Antibody Fv design against an Armatimonas NarL/FixJ family response regulator

A helical tyrosine, with lysines and arginines nearby, marks the site on this target, a DNA-binding NarL/FixJ family response regulator from Armatimonas (possibly a single domain of it). The binder is an antibody Fv. All structures here are models, and all effects on binding are computed from them rather than measured.

Target: MIEPEALKQAPSACPLSPAMLRLLQDAVALGTTNNKLLASHRGCPEETIKSLFYRINLALGTKSRSEAIMKAISEKWIDIKSDQH

Starting design: VH: EVQLQQSGPELVKPGASVKMSCKASGYTFDDYITHWNKQSHGKSLEWIGYILQHFGNTGYNHKFKGKATLTVDKSSSTAYMDVRTLTSEDSAVYYCGREDYDMKMYWGQGTTLTVSS VL: DVLMTQTPLSLPVSLGDQASISCRSSQTSDDEDYPPFVEWYLQKPGQSPKLLIYKDSNRFSGVPDRFSGSGSGTDFTLKISRVEAEDLGVYYCFQNMGQYGTFGGGTKLEIK

H: and L: mark the binder's heavy and light chains, and residues without a prefix belong to the target. Numbering runs sequentially along each chain and follows no antibody scheme. At the start, H:E99, H:M103, L:F37 and L:N96 surround that tyrosine, Y54, while CDR-H1 and CDR-H2 cover R55, L58 and A59. Each mutant is built from, and compared with, the incumbent, meaning the best design so far.

1. P to D at position L:35, in CDR-L1, is predicted to strengthen binding. The proline only rests against K50. The aspartate keeps that contact, forms salt bridges with K50 and R65, and hydrogen-bonds to N35. A carboxylate between basic side chains plausibly accounts for the gain. This mutant becomes the incumbent.

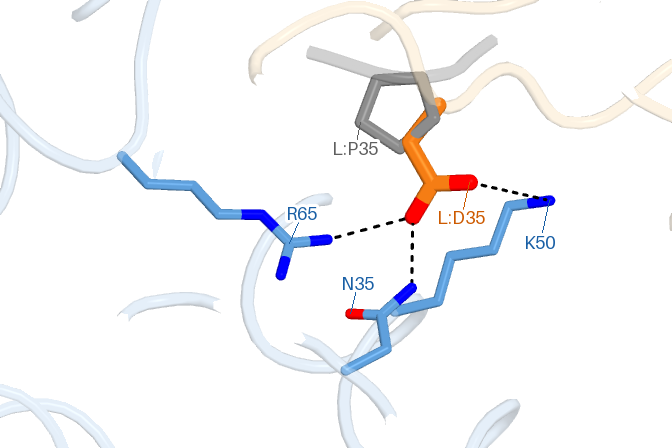
P to D at L:35 beside N35, K50 and R65, with the old side chain gray, the new one orange and target residues blue. Here and below, any dashes link polar atoms that lie close in one sampled model; a bond that most other predictions lack is treated as absent in the text.

2. With L to V at position H:52 (CDR-H2) and E to D at position H:99 (CDR-H3), the modelled interface deteriorates. Both side chains get shorter. Valine keeps the leucine's contact with L58 but misses A59. Aspartate only grazes Y54, giving up the glutamate's hydrogen bond and packing there and its salt bridge to R55. H:Y101 gains a backbone hydrogen bond to R55, while H:Y50 loses its bond to the L58 backbone. Lost reach is a likely cause, though the effect cannot be divided between the edits. Neither is kept.

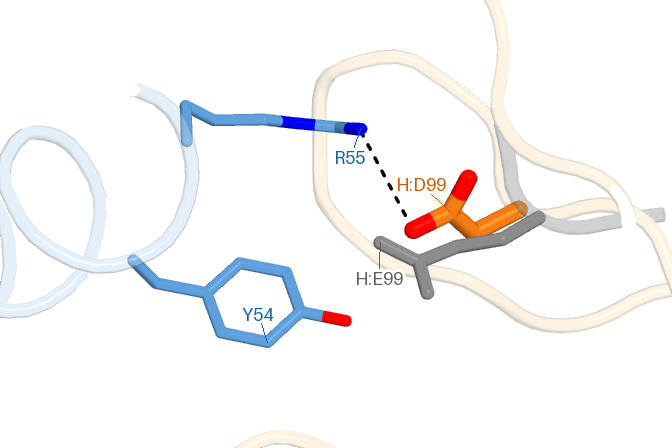
E to D at H:99, shown with Y54 and R55.

3. N to T at position H:57, in CDR-H2, is predicted to be advantageous. Both residues hydrogen-bond to the backbone of A59, and the only new feature is H:K65 approaching the like-charged K63. These contacts do not explain the improvement. The threonine is carried forward.

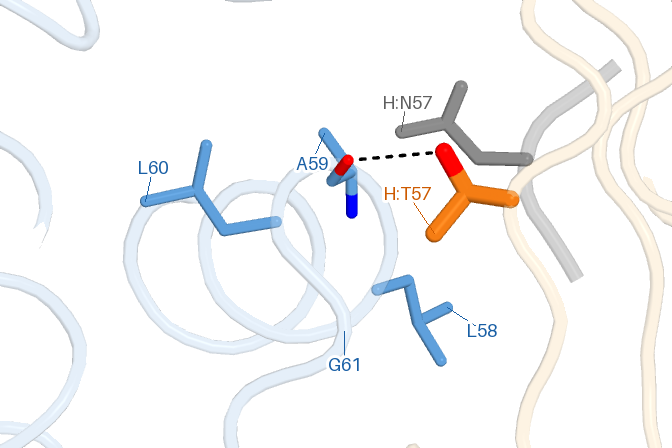
N to T at H:57, next to L58, A59, L60 and G61.

4. The next mutant combines P to I at position L:36 (CDR-L1) with Q to S at position L:99 (CDR-L3), and predicted binding is improved. Isoleucine retains the proline's backbone hydrogen bond to K50. Where glutamine lay against K63, serine packs on G61 and bonds to the T62 backbone. Elsewhere, L:E32 gains a hydrogen bond to N34, L:D33 bonds to the backbones of R65 and S66, and H:K65 no longer sits near K63. The L:D33 contact with S64 and the L:D35 bond to N35 are lost. Removing a proline may let CDR-L1 settle, or serine may fit the target's loop better. Both edits join the incumbent.

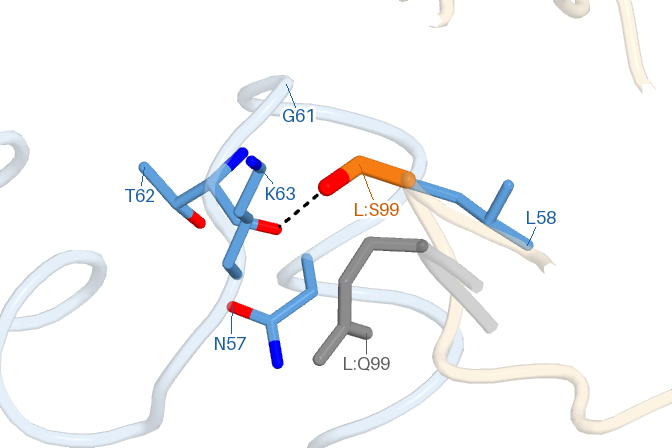
Q to S at L:99 among N57, L58, G61, T62 and K63.

5. E to D at position H:99, now paired with G to R at position L:98 in CDR-L3, is predicted to be severely damaging. In the incumbent, the glutamate bonds to and packs on Y54, and the glycine brushes Y54 and L58. The mutant yields no reliable bound structure, so its contacts cannot be read. Arginine may be too large for the glycine's place, but the shortened acid could also contribute. The incumbent stands.

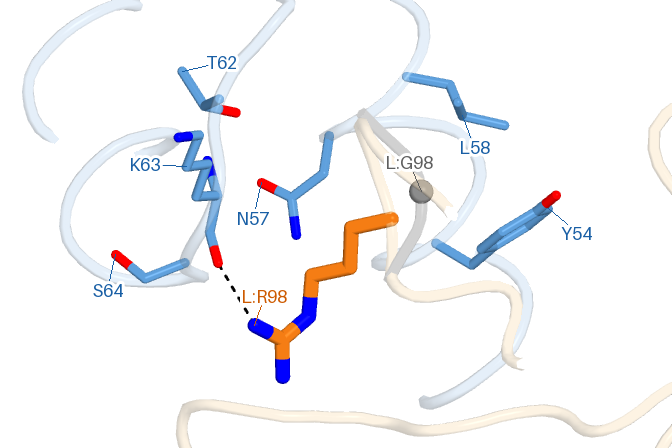
G to R at L:98, with Y54, N57, L58, T62, K63 and S64.

6. S to F at position L:99 is predicted to weaken binding sharply. The serine lies against G61 and bonds to the T62 backbone, whereas with phenylalanine the Fv cannot be placed on the target with confidence. This position has accommodated both glutamine and serine, which suggests that it takes polar side chains more readily than a rigid, bulky ring. Serine stays.

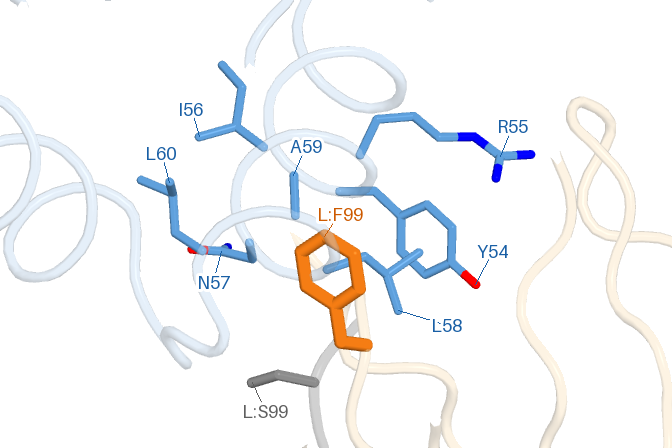
S to F at L:99, laid onto the earlier design's pose, near Y54, R55, I56, N57, L58, A59 and L60.

7. Y to V at position H:101, in CDR-H3, leaves predicted binding essentially unchanged. Either residue hydrogen-bonds to R55 through its own backbone, so the ring appears dispensable. The incumbent keeps its tyrosine.

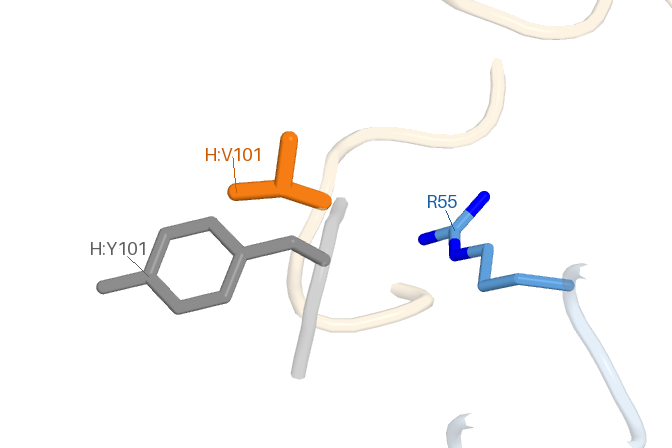
Y to V at H:101, alongside R55.

8. After F to L at position H:55 (CDR-H2) and G to A at position L:98, the modelled interface improves. Leucine preserves the phenylalanine's contact with P15 and also reaches A59. Alanine packs on Y54, N57 and L58, where glycine offered only glancing contact. Each edit seems to tighten the fit with a modest nonpolar group, but neither is tested alone. The pair is adopted.

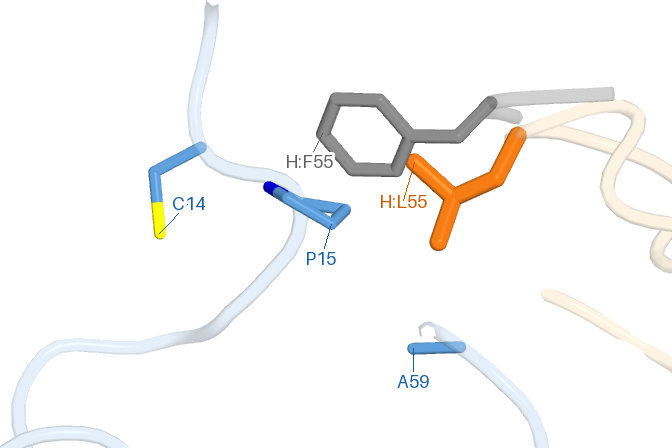
F to L at H:55, with C14, P15 and A59.

9. Y to R at position H:50 (CDR-H2) together with Y to N at position L:34 (CDR-L1) is predicted to be damaging. Arginine still lies on L58 but lacks the tyrosine's hydrogen bond to that residue's backbone. Asparagine makes no lasting contact, where tyrosine covered K63 and S64. The packing of H:T57 on A59 and of L:S99 on G61 also goes. Either lost ring could be responsible, and both tyrosines remain in the incumbent.

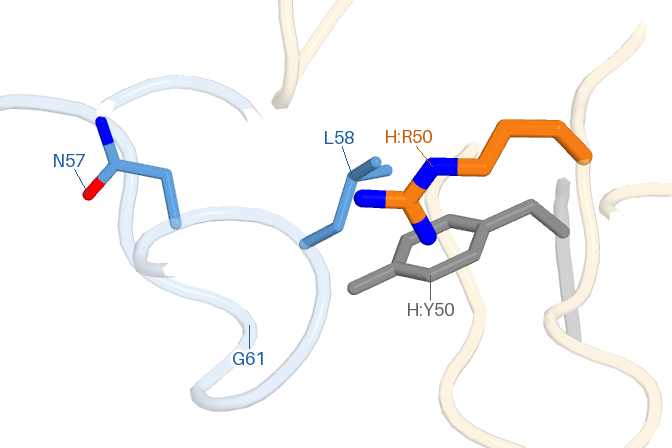
Y to R at H:50, near N57, L58 and G61.

10. Y to N at position L:100, in CDR-L3, is predicted to be tolerated, with no clear gain or loss. The tyrosine's packing on K63 disappears with nothing in its place, and L:S99 leaves G61. Meanwhile H:D31 gains a backbone hydrogen bond to R55, L:D33 bonds to the R65 backbone and L:D35 meets Y54. These shifts may offset one another or simply matter little. The edit is not retained.

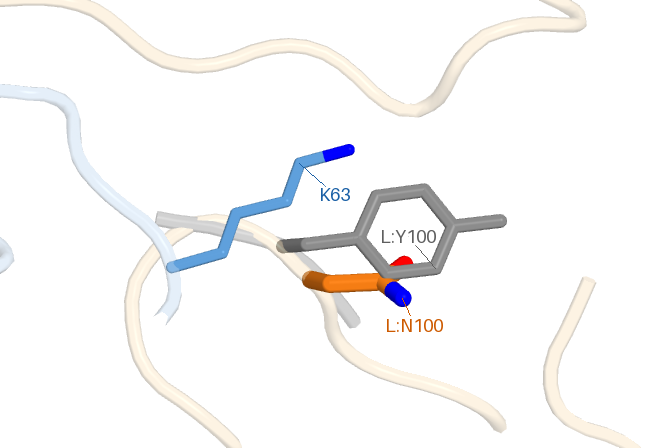
Y to N at L:100, beside K63.

11. For D to E at position L:31 (CDR-L1) plus A to L at position L:98, predicted binding is greatly reduced. The aspartate only skims T33, and glutamate finds no stable partner. Leucine keeps the alanine's contact with N57 and reaches K63, but leaves Y54 and L58. H:T57 loses its bond to A59, and L:Y100 comes off K63. As with arginine in mutant 5, crowding at L:98 is a reasonable inference, though a second edit again clouds it. Both edits are dropped.

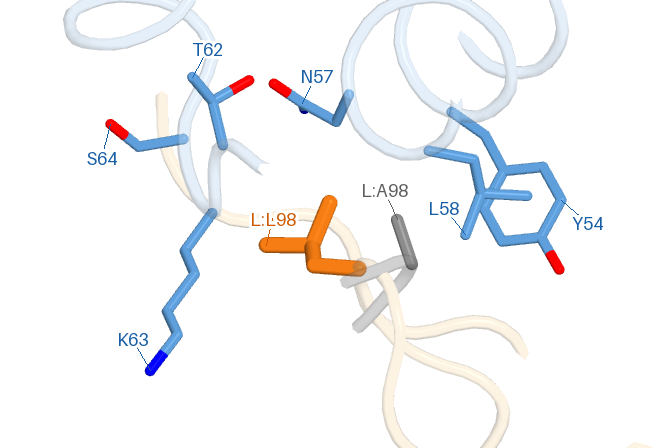
A to L at L:98, surrounded by Y54, N57, L58, T62, K63 and S64.

12. N to K at position L:96, in CDR-L3, is predicted to strengthen binding. Asparagine hydrogen-bonds to Y54 and packs against it, while lysine scarcely meets it. L:A98 also comes off Y54, H:T57 stops packing on A59 and L:S99 leaves G61. H:D31, L:D33 and L:D35 gain the same contacts as in mutant 10, where they brought no net benefit, so the contacts offer no clear explanation. This mutant is the new incumbent.

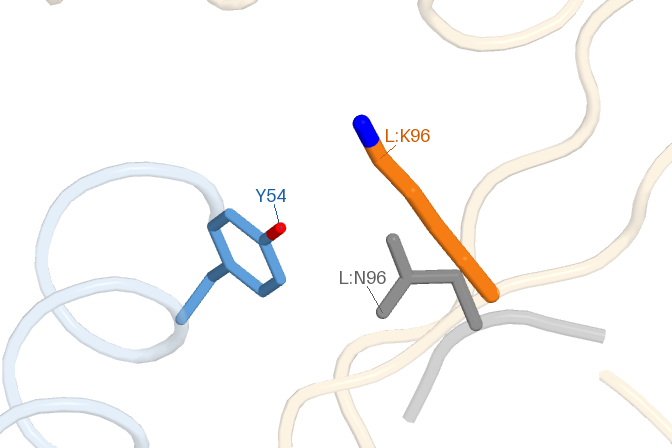
N to K at L:96, shown with Y54.

13. With E to L at position H:99 and F to L at position L:37 (CDR-L1), the modelled interface deteriorates badly. H:L99 still packs on Y54 but cannot make the glutamate's hydrogen bond. L:L37 touches K50 and Y54 as the phenylalanine does. H:H35 picks up a bond to Y54 and H:M103 reaches S51, while L:E32 moves from N35 to N34 and L:D35 leaves K50. The missing carboxylate, the missing ring or both may be the cause. Neither edit goes forward.

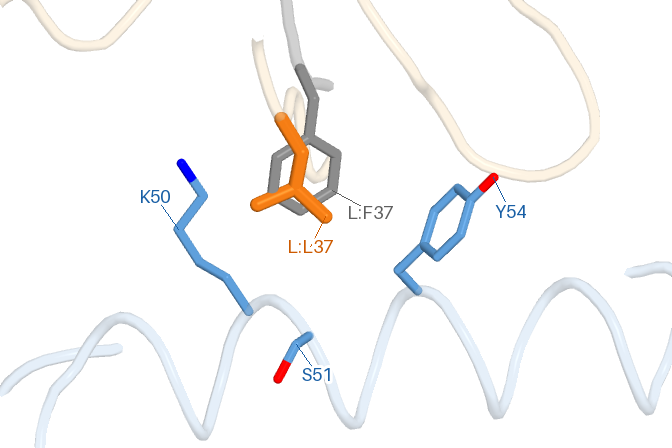
F to L at L:37, against K50, S51 and Y54.

14. K to L at position L:96 is predicted to be strongly damaging. Leucine packs on Y54, which the lysine hardly reaches. L:A98 returns to Y54, L:S99 bonds to the T62 backbone and L:E32 touches N34. However, L:E32 loses its bond to N35, H:D31 loses its bond to R55 and L:D35 leaves Y54. Since asparagine and lysine both fare better, the position seems to prefer a polar side chain to extra hydrophobic contact. Lysine is retained.

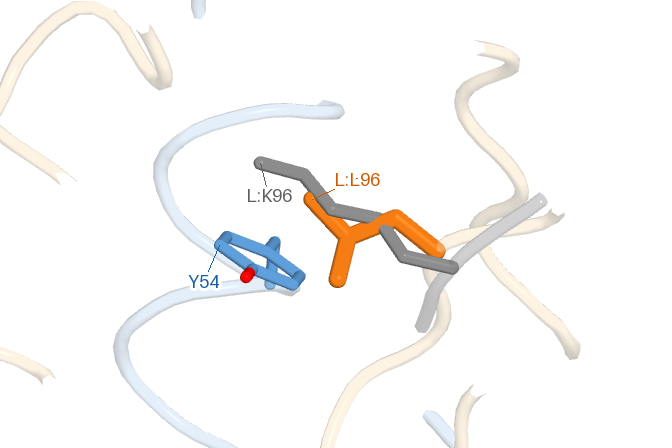
K to L at L:96, next to Y54.

15. Y to T at position L:100 is predicted to make no real difference. In this incumbent the tyrosine has no persistent contact with the target, and threonine has none either, although L:K96 now packs on Y54. As in mutant 10, the ring seems to contribute little. The incumbent is unchanged.

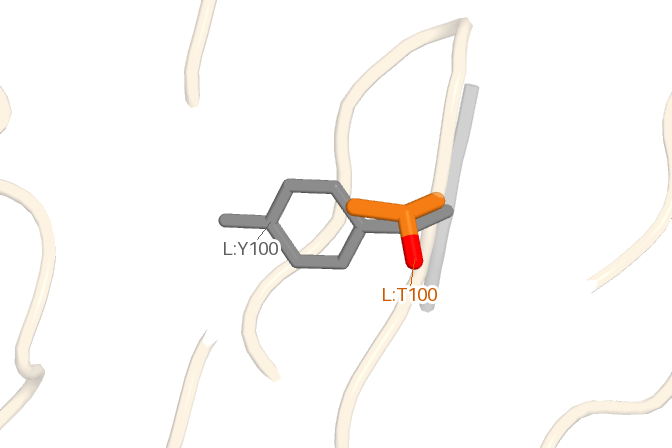
Y to T at L:100, with no target residue close enough to be drawn.

The best design is mutant 12, which carries H:L55, H:T57, L:D35, L:I36, L:K96, L:A98 and L:S99 from the accepted edits. Its interface is modelled with confidence, and its predicted binding is far better than that of the starting design.

Final design: VH: EVQLQQSGPELVKPGASVKMSCKASGYTFDDYITHWNKQSHGKSLEWIGYILQHLGTTGYNHKFKGKATLTVDKSSSTAYMDVRTLTSEDSAVYYCGREDYDMKMYWGQGTTLTVSS VL: DVLMTQTPLSLPVSLGDQASISCRSSQTSDDEDYDIFVEWYLQKPGQSPKLLIYKDSNRFSGVPDRFSGSGSGTDFTLKISRVEAEDLGVYYCFQKMASYGTFGGGTKLEIK

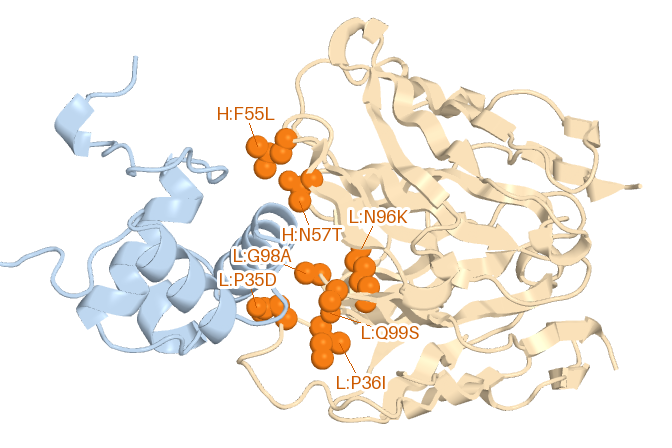
The final complex, with the target pale blue, the binder pale orange and side chains that differ from the start as orange spheres.

The predictions favor a binder that surrounds Y54 with both packing and a hydrogen bond, supplied by H:E99, H:M103, L:F37 and L:D35. Every mutant that replaces H:E99 fares worse, although each carries a second edit. L:35 suits an acid, which pairs with R65 and lies against K50, while L:E32, L:D33 and L:Y34 engage N35 and the stretch from K63 to S66. L:K55 supplies a positive charge for E47. The patch of P15, L58 and A59 takes nonpolar side chains at H:33, H:52 and H:55, with H:Y50 bonding to the L58 backbone and threonine preferred to asparagine at H:57.

In CDR-L3, the models favor lysine at L:96 and small residues at L:98 and L:99, such as alanine and serine. The tyrosine rings at H:101 and L:100 appear optional. The clearest things to avoid are leucine at L:96 and phenylalanine at L:99. Paired edits also argue, less firmly, against bulk at L:98, a shorter or nonpolar residue at H:99, and removal of the rings at H:50, L:34 and L:37.